The target was the oxalate/formate antiporter protein from Tetrahymena thermophila, or possibly one domain of it. The site lay toward its C-terminal end, taking in a helical stretch from E67 to N78, a loop from C79 to S83, an exposed strand from N84 to L89 and the largely hydrophobic tail from F94 to L99. All structures and binding effects here were predicted by a model, and experiments might show otherwise.

Target sequence: MIQQIKKYNNLEEFKSSSLLSHQVLHIDLQESQMGDEDASGLGSALANCINLSNLTLDLSNNQIGDEGASGLGSALANCINLSNLTLYLQQKQFICFGL

Starting nanobody, numbered sequentially rather than by an antibody scheme: QVQLVESGGGVVQPGRSLRLSCAASGSITSIDMMGWYRQAPGKQRELVASIIVGNGVTNYADSVKGRFTISRDNSKNTMYLQMNSLKPEDTAVYYCYAWIVIGRTPNEVTLKKYWGQGTQVTVSS

A model of the two together, with the target as the first chain:
Amino acid sequence: MIQQIKKYNNLEEFKSSSLLSHQVLHIDLQESQMGDEDASGLGSALANCINLSNLTLDLSNNQIGDEGASGLGSALANCINLSNLTLYLQQKQFICFGL
Amino acid sequence: QVQLVESGGGVVQPGRSLRLSCAASGSITSIDMMGWYRQAPGKQRELVASIIVGNGVTNYADSVKGRFTISRDNSKNTMYLQMNSLKPEDTAVYYCYAWIVIGRTPNEVTLKKYWGQGTQVTVSS
């Protein structure tokens, strides 16, 4: 595939980017002190990436609770055009994503 | 590999009901979520309903809330969409989909979404 991988390591920079332009996206937000509200914002922004087909998302070592993880998981799992997803989480958080 | 097969589509009058089925088969390790998309001619695909396999939590598009019900048979890899009070606006090709875990390590889960060929639902007088 010739498409460019877009990479972000800052939540606000990602949220203010050209969301419609993303097709293959790597977001590394490990150790970013994210809480439930940040997870909700991330989920909403990803849902607006309507052309996104492949996502790699590293959320390890954050402060996302059960509500934030469940909400983000629901947003990710229902992204219409997304077909490939790789998640990096602490092992116990996968349960909150329905995994 | 993994196959999703829809059935139950057809032509019906407004106000009638249809029930769609989606059967998943093949090399299935674990299904995380199942659901339905639909696409009308000239429109973008939209989410209709979804169900998380592990806890049964459902989600619906606003346009179908109160009229459509998604369910699963707990003993099968089969999902249903009950569509009541059908309207001309519900005319579309309906696709079932499933998120399937294709890889897992202690700190990484990889999922792939599969969907079927679609079944036509036409609501007209």
């Amino acid at each position: 595939m010739i498409q460019q991988i877009k990479k972000y390591n800052n939540l606000e920079e990602f949220k203010s980017s050209s969301l419609l332009s993303h097709q293959v996206l790597h977001i590394d937000l490990q150790e970013s002190q994210m809480g439930d509200e940040d997870a909700s914002g991330l989920g909403s922004a990803l849902a607006n990436c309507i052309n996104l087909s492949n996502l790699t998302l590293d959320l390890s070592n954050n402060q996302i609770g059960d509500e934030g993880a469940s909400g983000l998981g629901s947003a990710l799992a229902n992204c219409i055009n997304l077909s490939n997803l790789t998640l990096y989480l602490q092992q116990k958080q996968f349960i909150c994503f329905g995994l | 590999q993994v196959q999703l097969v829809e059935s139950g589509g057809g032509v019906v009058q407004p106000g009638r009901s249809l029930r769609l089925s989606c059967a998943a088969s093949g090399s299935i390790t674990s299904i995380d979520m199942m659901g339905w998309y639909r696409q009308a001619p000239g429109k973008q695909r939209e989410l209709v309903a979804s169900i998380i396999v592990g806890n049964g939590v459902t989600n619906y598009a606003d346009s179908v809330k109160g009229r459509f019900t998604i369910s699963r048979d707990n003993s099968k890899n089969t999902m249903y969409l009950q569509m009541n009070s059908l309207k001309p606006e519900d005319t579309a090709v309906y696709y079932c989909y499933a998120w399937i875990v294709i890889g897992r390590t202690p700190n990484e889960v990889t999922l792939k979404k599969y969907w079927g060929q679609g079944t036509q639902v036409t609501v007209s007088s």

The binder's CDR3 ran alongside the target strand, with N107, V109, L111 and K113 making backbone hydrogen bonds to target L89, L87, L85 and S83, respectively. Binder W99 rested against target L82 through L85, while framework residues Y37, R45 and L47 met target N78, I80 and N81. Each design was compared with the parent sequence, meaning the best one up to that point.

The first design was V57R/E108K/T110V. V57, in CDR2, had no lasting contact. In CDR3, E108 lay against target T86 and Y88, hydrogen bonding to the latter, and T110 grazed target L85 and T86. Predicted binding went up, and this became the parent sequence. K108 kept the packing without the hydrogen bond, V110 still only grazed the strand, and R57 just reached target S70. Binder D32 and I52 also settled against target F97, though L111 left target L99. Better coverage of F97 may have helped, but no single change could be credited.

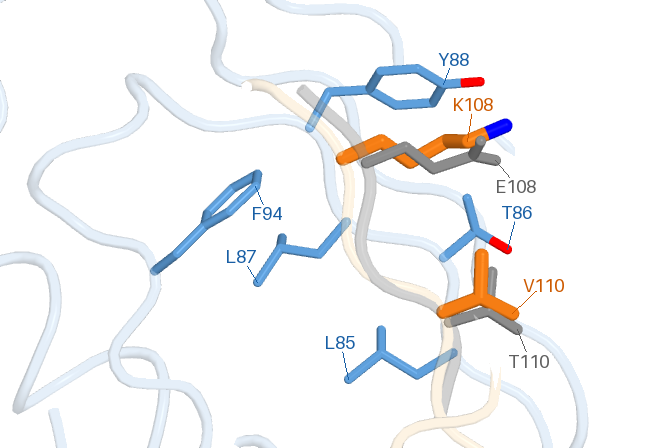
E108K and T110V beside target L85 to Y88 and F94, with old side chains in gray, new ones in orange and target residues in blue. Only one of the repeated predictions is pictured each time, with dashes for its possible hydrogen bonds; only those that persist from model to model count as bonds in the text.

K112G removed a CDR3 side chain from a position that only brushed target S83 and N84. The model returned a loss relative to the parent sequence. G112 still brushed S83, and binder V110 moved closer to target T86, but binder D32 lost its packing on target F97. Glycine probably made the paired strand too flexible, a cost that need not involve direct contacts.

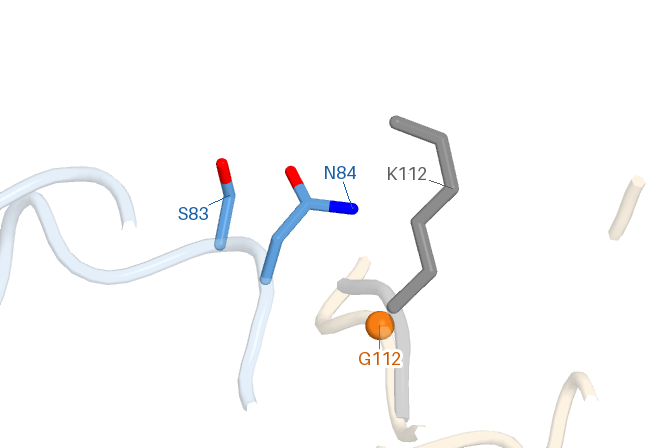
K112G near target S83 and N84.

V109L enlarged a residue that paired with the backbone of target L87 and packed against L87 and C96. Incorporating it left predicted affinity about the same. Leucine kept the backbone bond but not the packing, so the pairing seemed to matter more than the exact aliphatic shape.

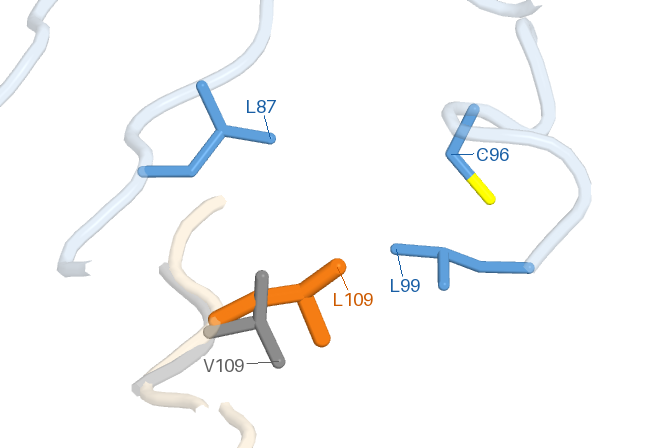
V109L with target L87, C96 and L99.

In I52V/T105R/P106S, the original CDR2 isoleucine lay on target F97 and G98, while T105 and P106 in CDR3 skimmed target F94, the proline also skimming Q91. No real change in affinity was predicted. All three replacements kept those contacts, suggesting tolerant positions. Binder V110 gained packing on target T86, and binder D32 lost it on F97.

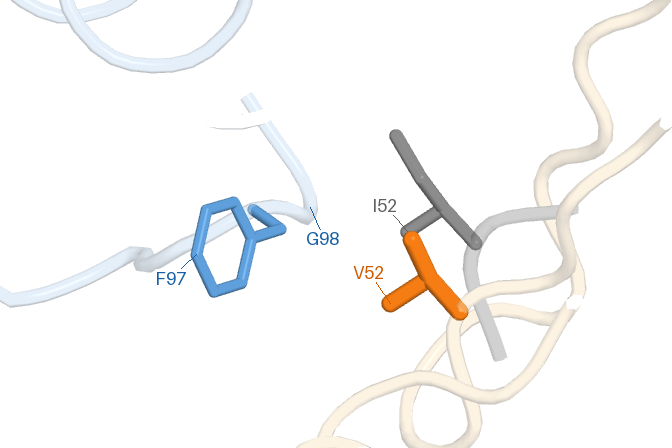
I52V against target F97 and G98.

K108R altered the CDR3 side chain lying across target T86 and Y88. The model suggested little effect on recognition. Arginine covered the same residues, as expected of another long, positively charged side chain.

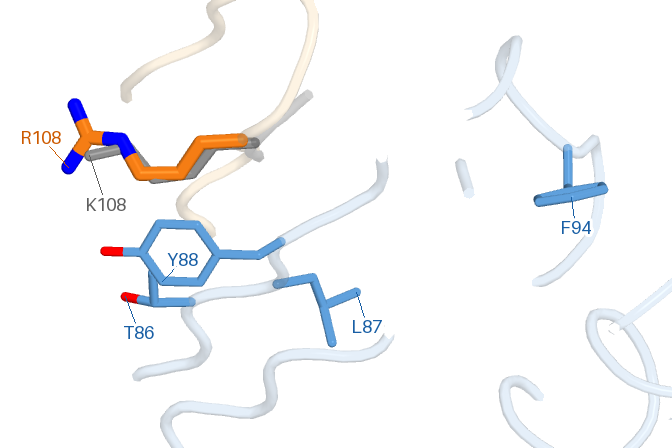
K108R with target T86, L87, Y88 and F94.

W99T/V109W/V110N came next. Binder W99 contacted target L82, S83, L85 and F97, V109 held target L87 and C96, and V110 lightly touched the strand. The prediction placed this design far below the parent sequence, and no reliable binding mode emerged. Removing a large ring, crowding position 109 and adding a poor strand former at 110 could each have contributed.

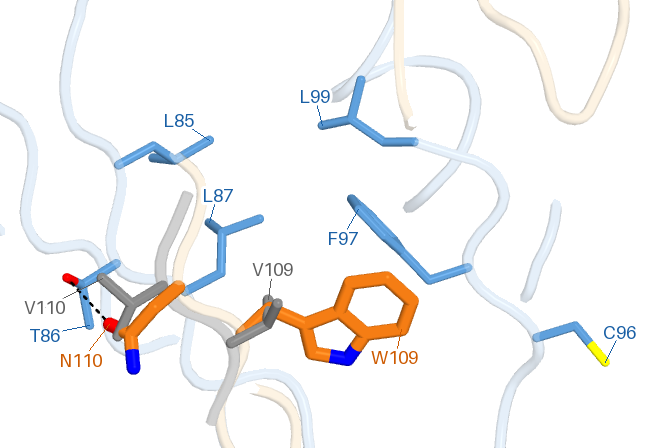
V109W and V110N with target L85 to L87, C96, F97 and L99.

K108L/L111S/K113L changed three CDR3 residues. K108 lay on target T86 and Y88, L111 packed against target L85, C96 and F97, and K113 paired with target S83 while hydrogen bonding to the backbone of I80 and L82. Computed binding fell sharply, and the model could not place the nanobody with confidence. Plausibly, serine left a hydrophobic patch uncovered, while leucine at 113 had no side-chain donor for the loop carbonyls.

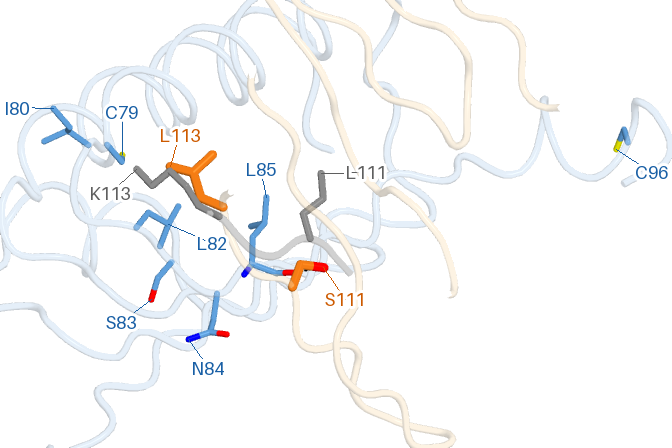
K113L and L111S with target C79, I80, L82 to L85 and C96.

D32M/M33W/K113Y paired another change at that lysine with two in CDR1, where D32 packed on target F97 and bonded to its backbone, and M33 touched target A77 and F97. The result was a large predicted loss. Y113 retained the S83 pairing but lost the bonds to the target loop. M32 reached target F97 and L99, W33 lay on target G73 instead, and binder Y37 and I52 came away from target I80 and F97. The lost loop bonds and the bulk at 33 were both plausible causes.

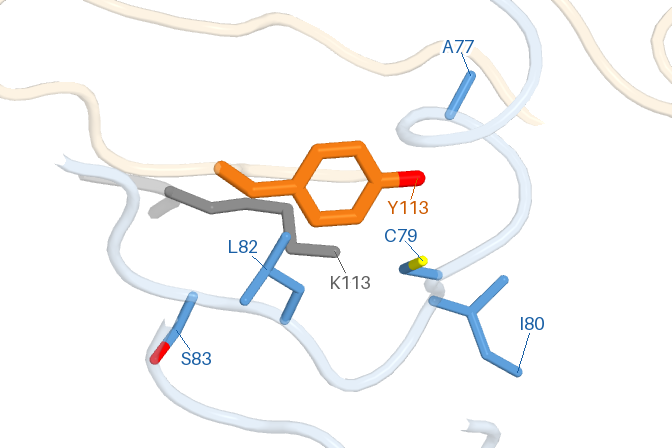
K113Y with target A77, C79, I80, L82 and S83.

R57N/V110T/K113R combined two peripheral positions, where R57 grazed target S70 and V110 grazed L85 and T86, with the loop-binding lysine. Predicted affinity was essentially unaltered. N57 lost contact and T110 behaved like valine. R113 preserved the lysine's bonds and added one to the backbone of target C79, consistent with this loop accepting either long cationic donor.

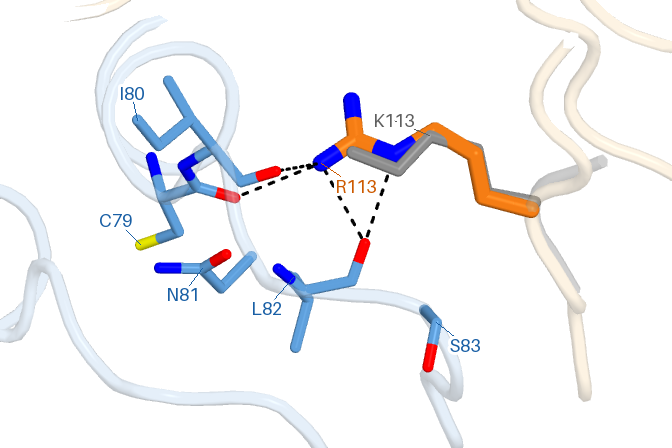
K113R beside target C79 to S83.

N55S/V109I/L111Y changed a CDR2 residue that just touched target G98, along with the CDR3 pair packed against target L87 and C96 (V109) and L85, C96 and F97 (L111). The predicted outcome was parity with the parent sequence. S55 made no lasting contact, both backbone pairings survived, and Y111 packed only on L85. An aromatic ring apparently provided enough nonpolar surface there.

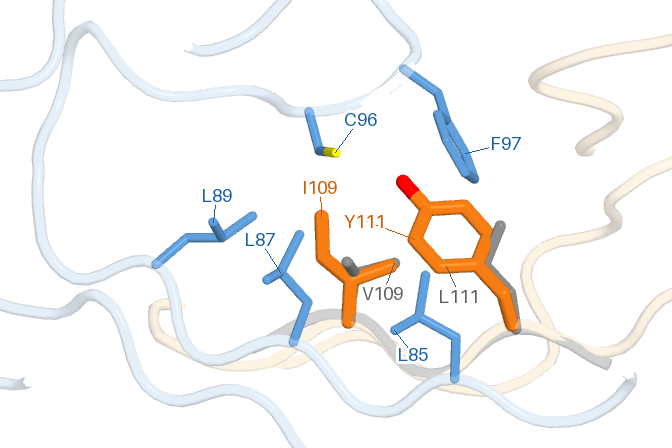
L111Y and V109I with target L85, L87, L89, C96 and F97.

I52V/V110T/L111R revisited I52 on target F97 and G98, V110 beside the strand, and L111 in its hydrophobic patch. The model suggested that recognition was badly hindered. R111 kept its backbone bond but lost its packing, and although T110 hydrogen bonded to target T86, binder V52 and D32 lost their packing on F97, as did V109 on L87. Since I52V and V110T had each appeared in neutral designs, a charge among nonpolar residues at 111 was the likeliest cause.

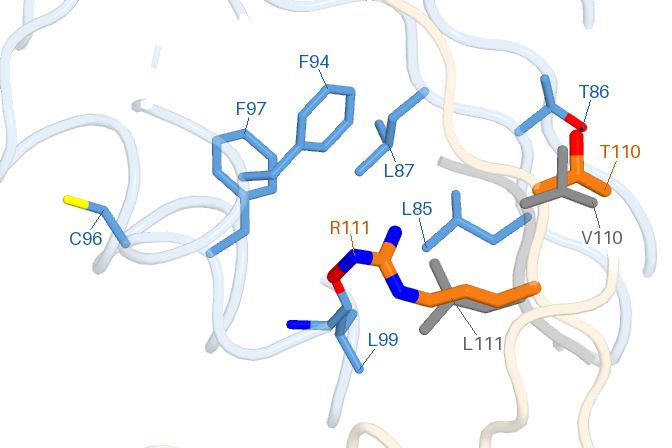
L111R and V110T with target L85 to L87, F94, C96, F97 and L99.

In R57L/W99L/R104N, the outgoing residues were R57 near target S70, the tryptophan spanning target L82, S83, L85 and F97, and a CDR3 arginine bonded to the backbone of target F94. This design was computed to lie far below the parent sequence. L57 still grazed S70, but neither CDR3 replacement held a contact, and a new bond from binder D32 to the backbone of target G98 did not compensate. Leucine was probably too small to replace the ring, though losing R104 may also have mattered.

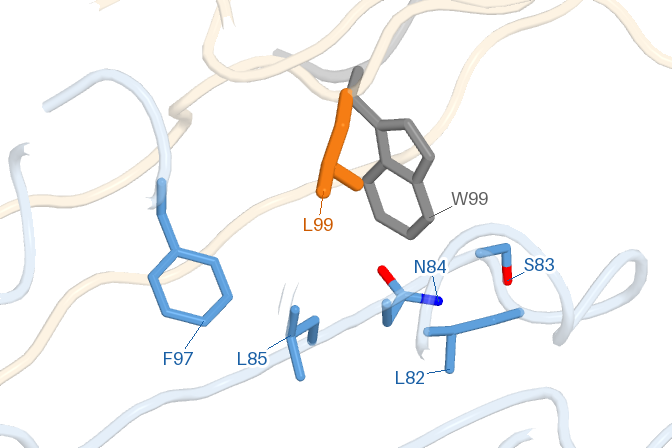
W99L facing target L82 to L85 and F97.

W99S/P106R/V109Q changed that same tryptophan, the proline skimming target Q91 and F94, and the valine against target L87 and C96. Predicted binding dropped steeply, leaving no dependable model of the complex. Polar residues at two hydrophobic contacts seemed the most likely explanation.

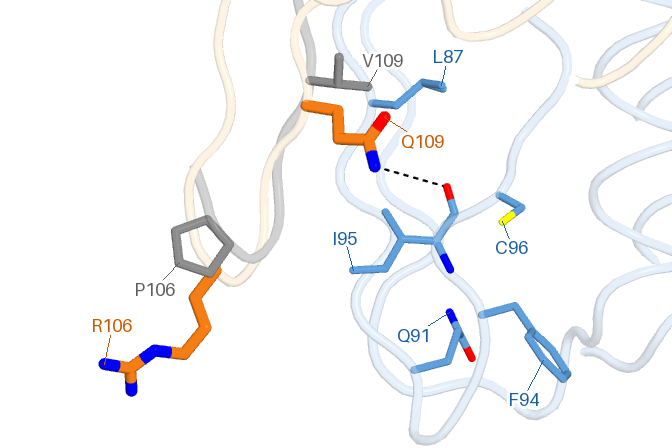
V109Q and P106R with target L87, Q91 and F94 to C96.

T29S/N107P/L111M involved a CDR1 threonine with no stable contact, the asparagine paired with target L89, and the leucine on target L85, C96 and F97. The model gave a gain, and this became the parent sequence. S29 remained unengaged, and M111 kept the leucine's contacts. P107 retained the backbone bond and added packing on target Q90, while binder D32 and V109 loosened from target F97 and L87. Proline may have stiffened the loop in a useful shape, but its effect was not isolated.

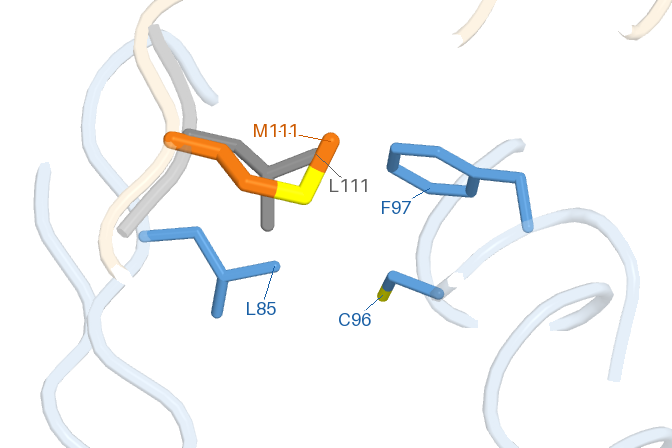
L111M against target L85, C96 and F97.

D32F replaced a CDR1 aspartate that by then only brushed target I95, C96 and F97. Incorporating it boosted predicted affinity, and it was carried forward. The new ring packed on target F97 and L99, presumably suiting this greasy tail better than a carboxylate. The nanobody also shifted: its L47 met target A77, N55 hydrogen bonded to target S70, and R57 formed a salt bridge with target E67. In exchange, binder M33 and W99 left F97, and I52 left G98.

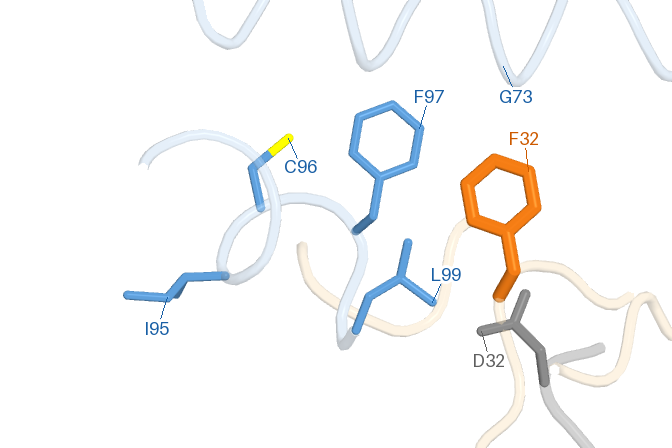
D32F with target G73, I95 to F97 and L99.

R57T/M111L/K113R changed the arginine now engaging target E67 and S70, the methionine now on target L85 and L87, and the loop-binding lysine. Predicted affinity stayed about level. T57 gave up the salt bridge, L111 matched the methionine's contacts, and R113 again added a bond to target C79. Binder N55 bonded to the backbone of target C96, and V109 regained packing on L87. The salt bridge was therefore either dispensable or offset by these gains.

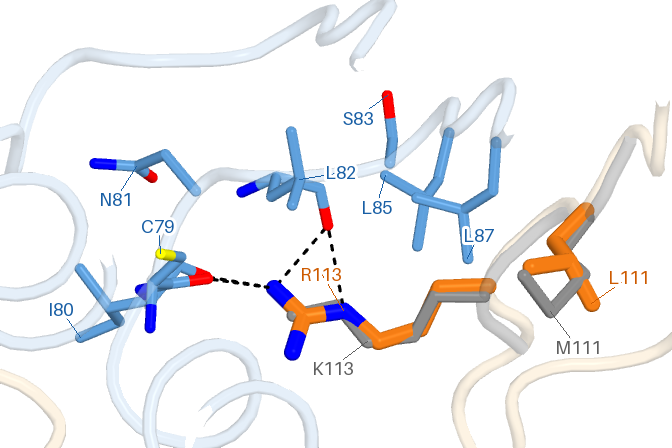
K113R and M111L with target C79 to S83, L85 and L87.

F32I/P107M/V109Y altered the ring on target F97 and L99, the proline paired with target L89, and the valine paired with L87 and now touching F94. The model suggested weaker recognition. I32 reached only L99, and binder N55 and R57 lost their bonds to target S70 and E67. M107 and Y109 kept their pairings and packed on target Q90 and F94, respectively. Reduced coverage of F97 or a more flexible CDR3 could have been responsible.

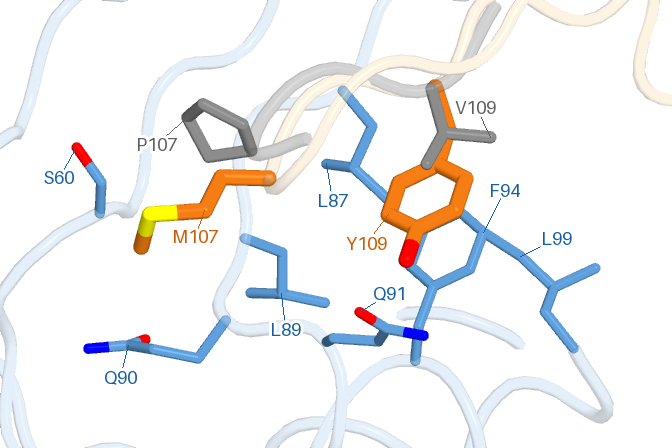
V109Y and P107M with target S60, L87, L89 to Q91, F94 and L99.

The best design was thus the one completed by D32F, carrying T29S/D32F/V57R/N107P/E108K/T110V/L111M. It was predicted to bind far better than the starting nanobody, with a confidently modelled interface.

Final sequence: QVQLVESGGGVVQPGRSLRLSCAASGSISSIFMMGWYRQAPGKQRELVASIIVGNGRTNYADSVKGRFTISRDNSKNTMYLQMNSLKPEDTAVYYCYAWIVIGRTPPKVVMKKYWGQGTQVTVSS

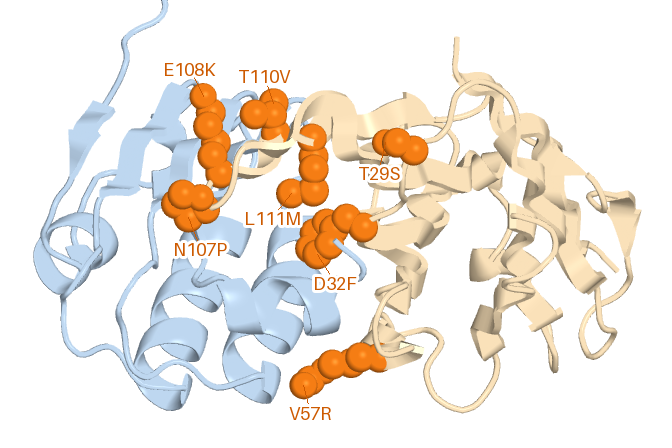
The final complex, with the target in pale blue, the binder in pale orange and side chains that differ from the start as orange spheres.

Overall, the predictions favored a CDR3 that paired with target S83 to L89 through binder positions 107, 109, 111 and 113. Along it they preferred proline at 107, lysine or arginine at 108 over target T86 and Y88, an aliphatic residue at 109, and methionine or leucine at 111 against target L85, with tyrosine tolerated. Position 113 did best with lysine or arginine to reach the target's loop carbonyls. Around that strand, they favored tryptophan at binder 99 and phenylalanine at 32, the latter covering target F97 and L99, with the framework resting on target A77 and I80 and the CDR2 contacts to the helix more negotiable. The clearest thing to avoid was glycine at 112. On the evidence of combined changes, the predictions also disfavored a smaller residue at binder 99, a polar or very bulky one at 109, a small polar or charged one at 111, and loss of the cationic donor at 113.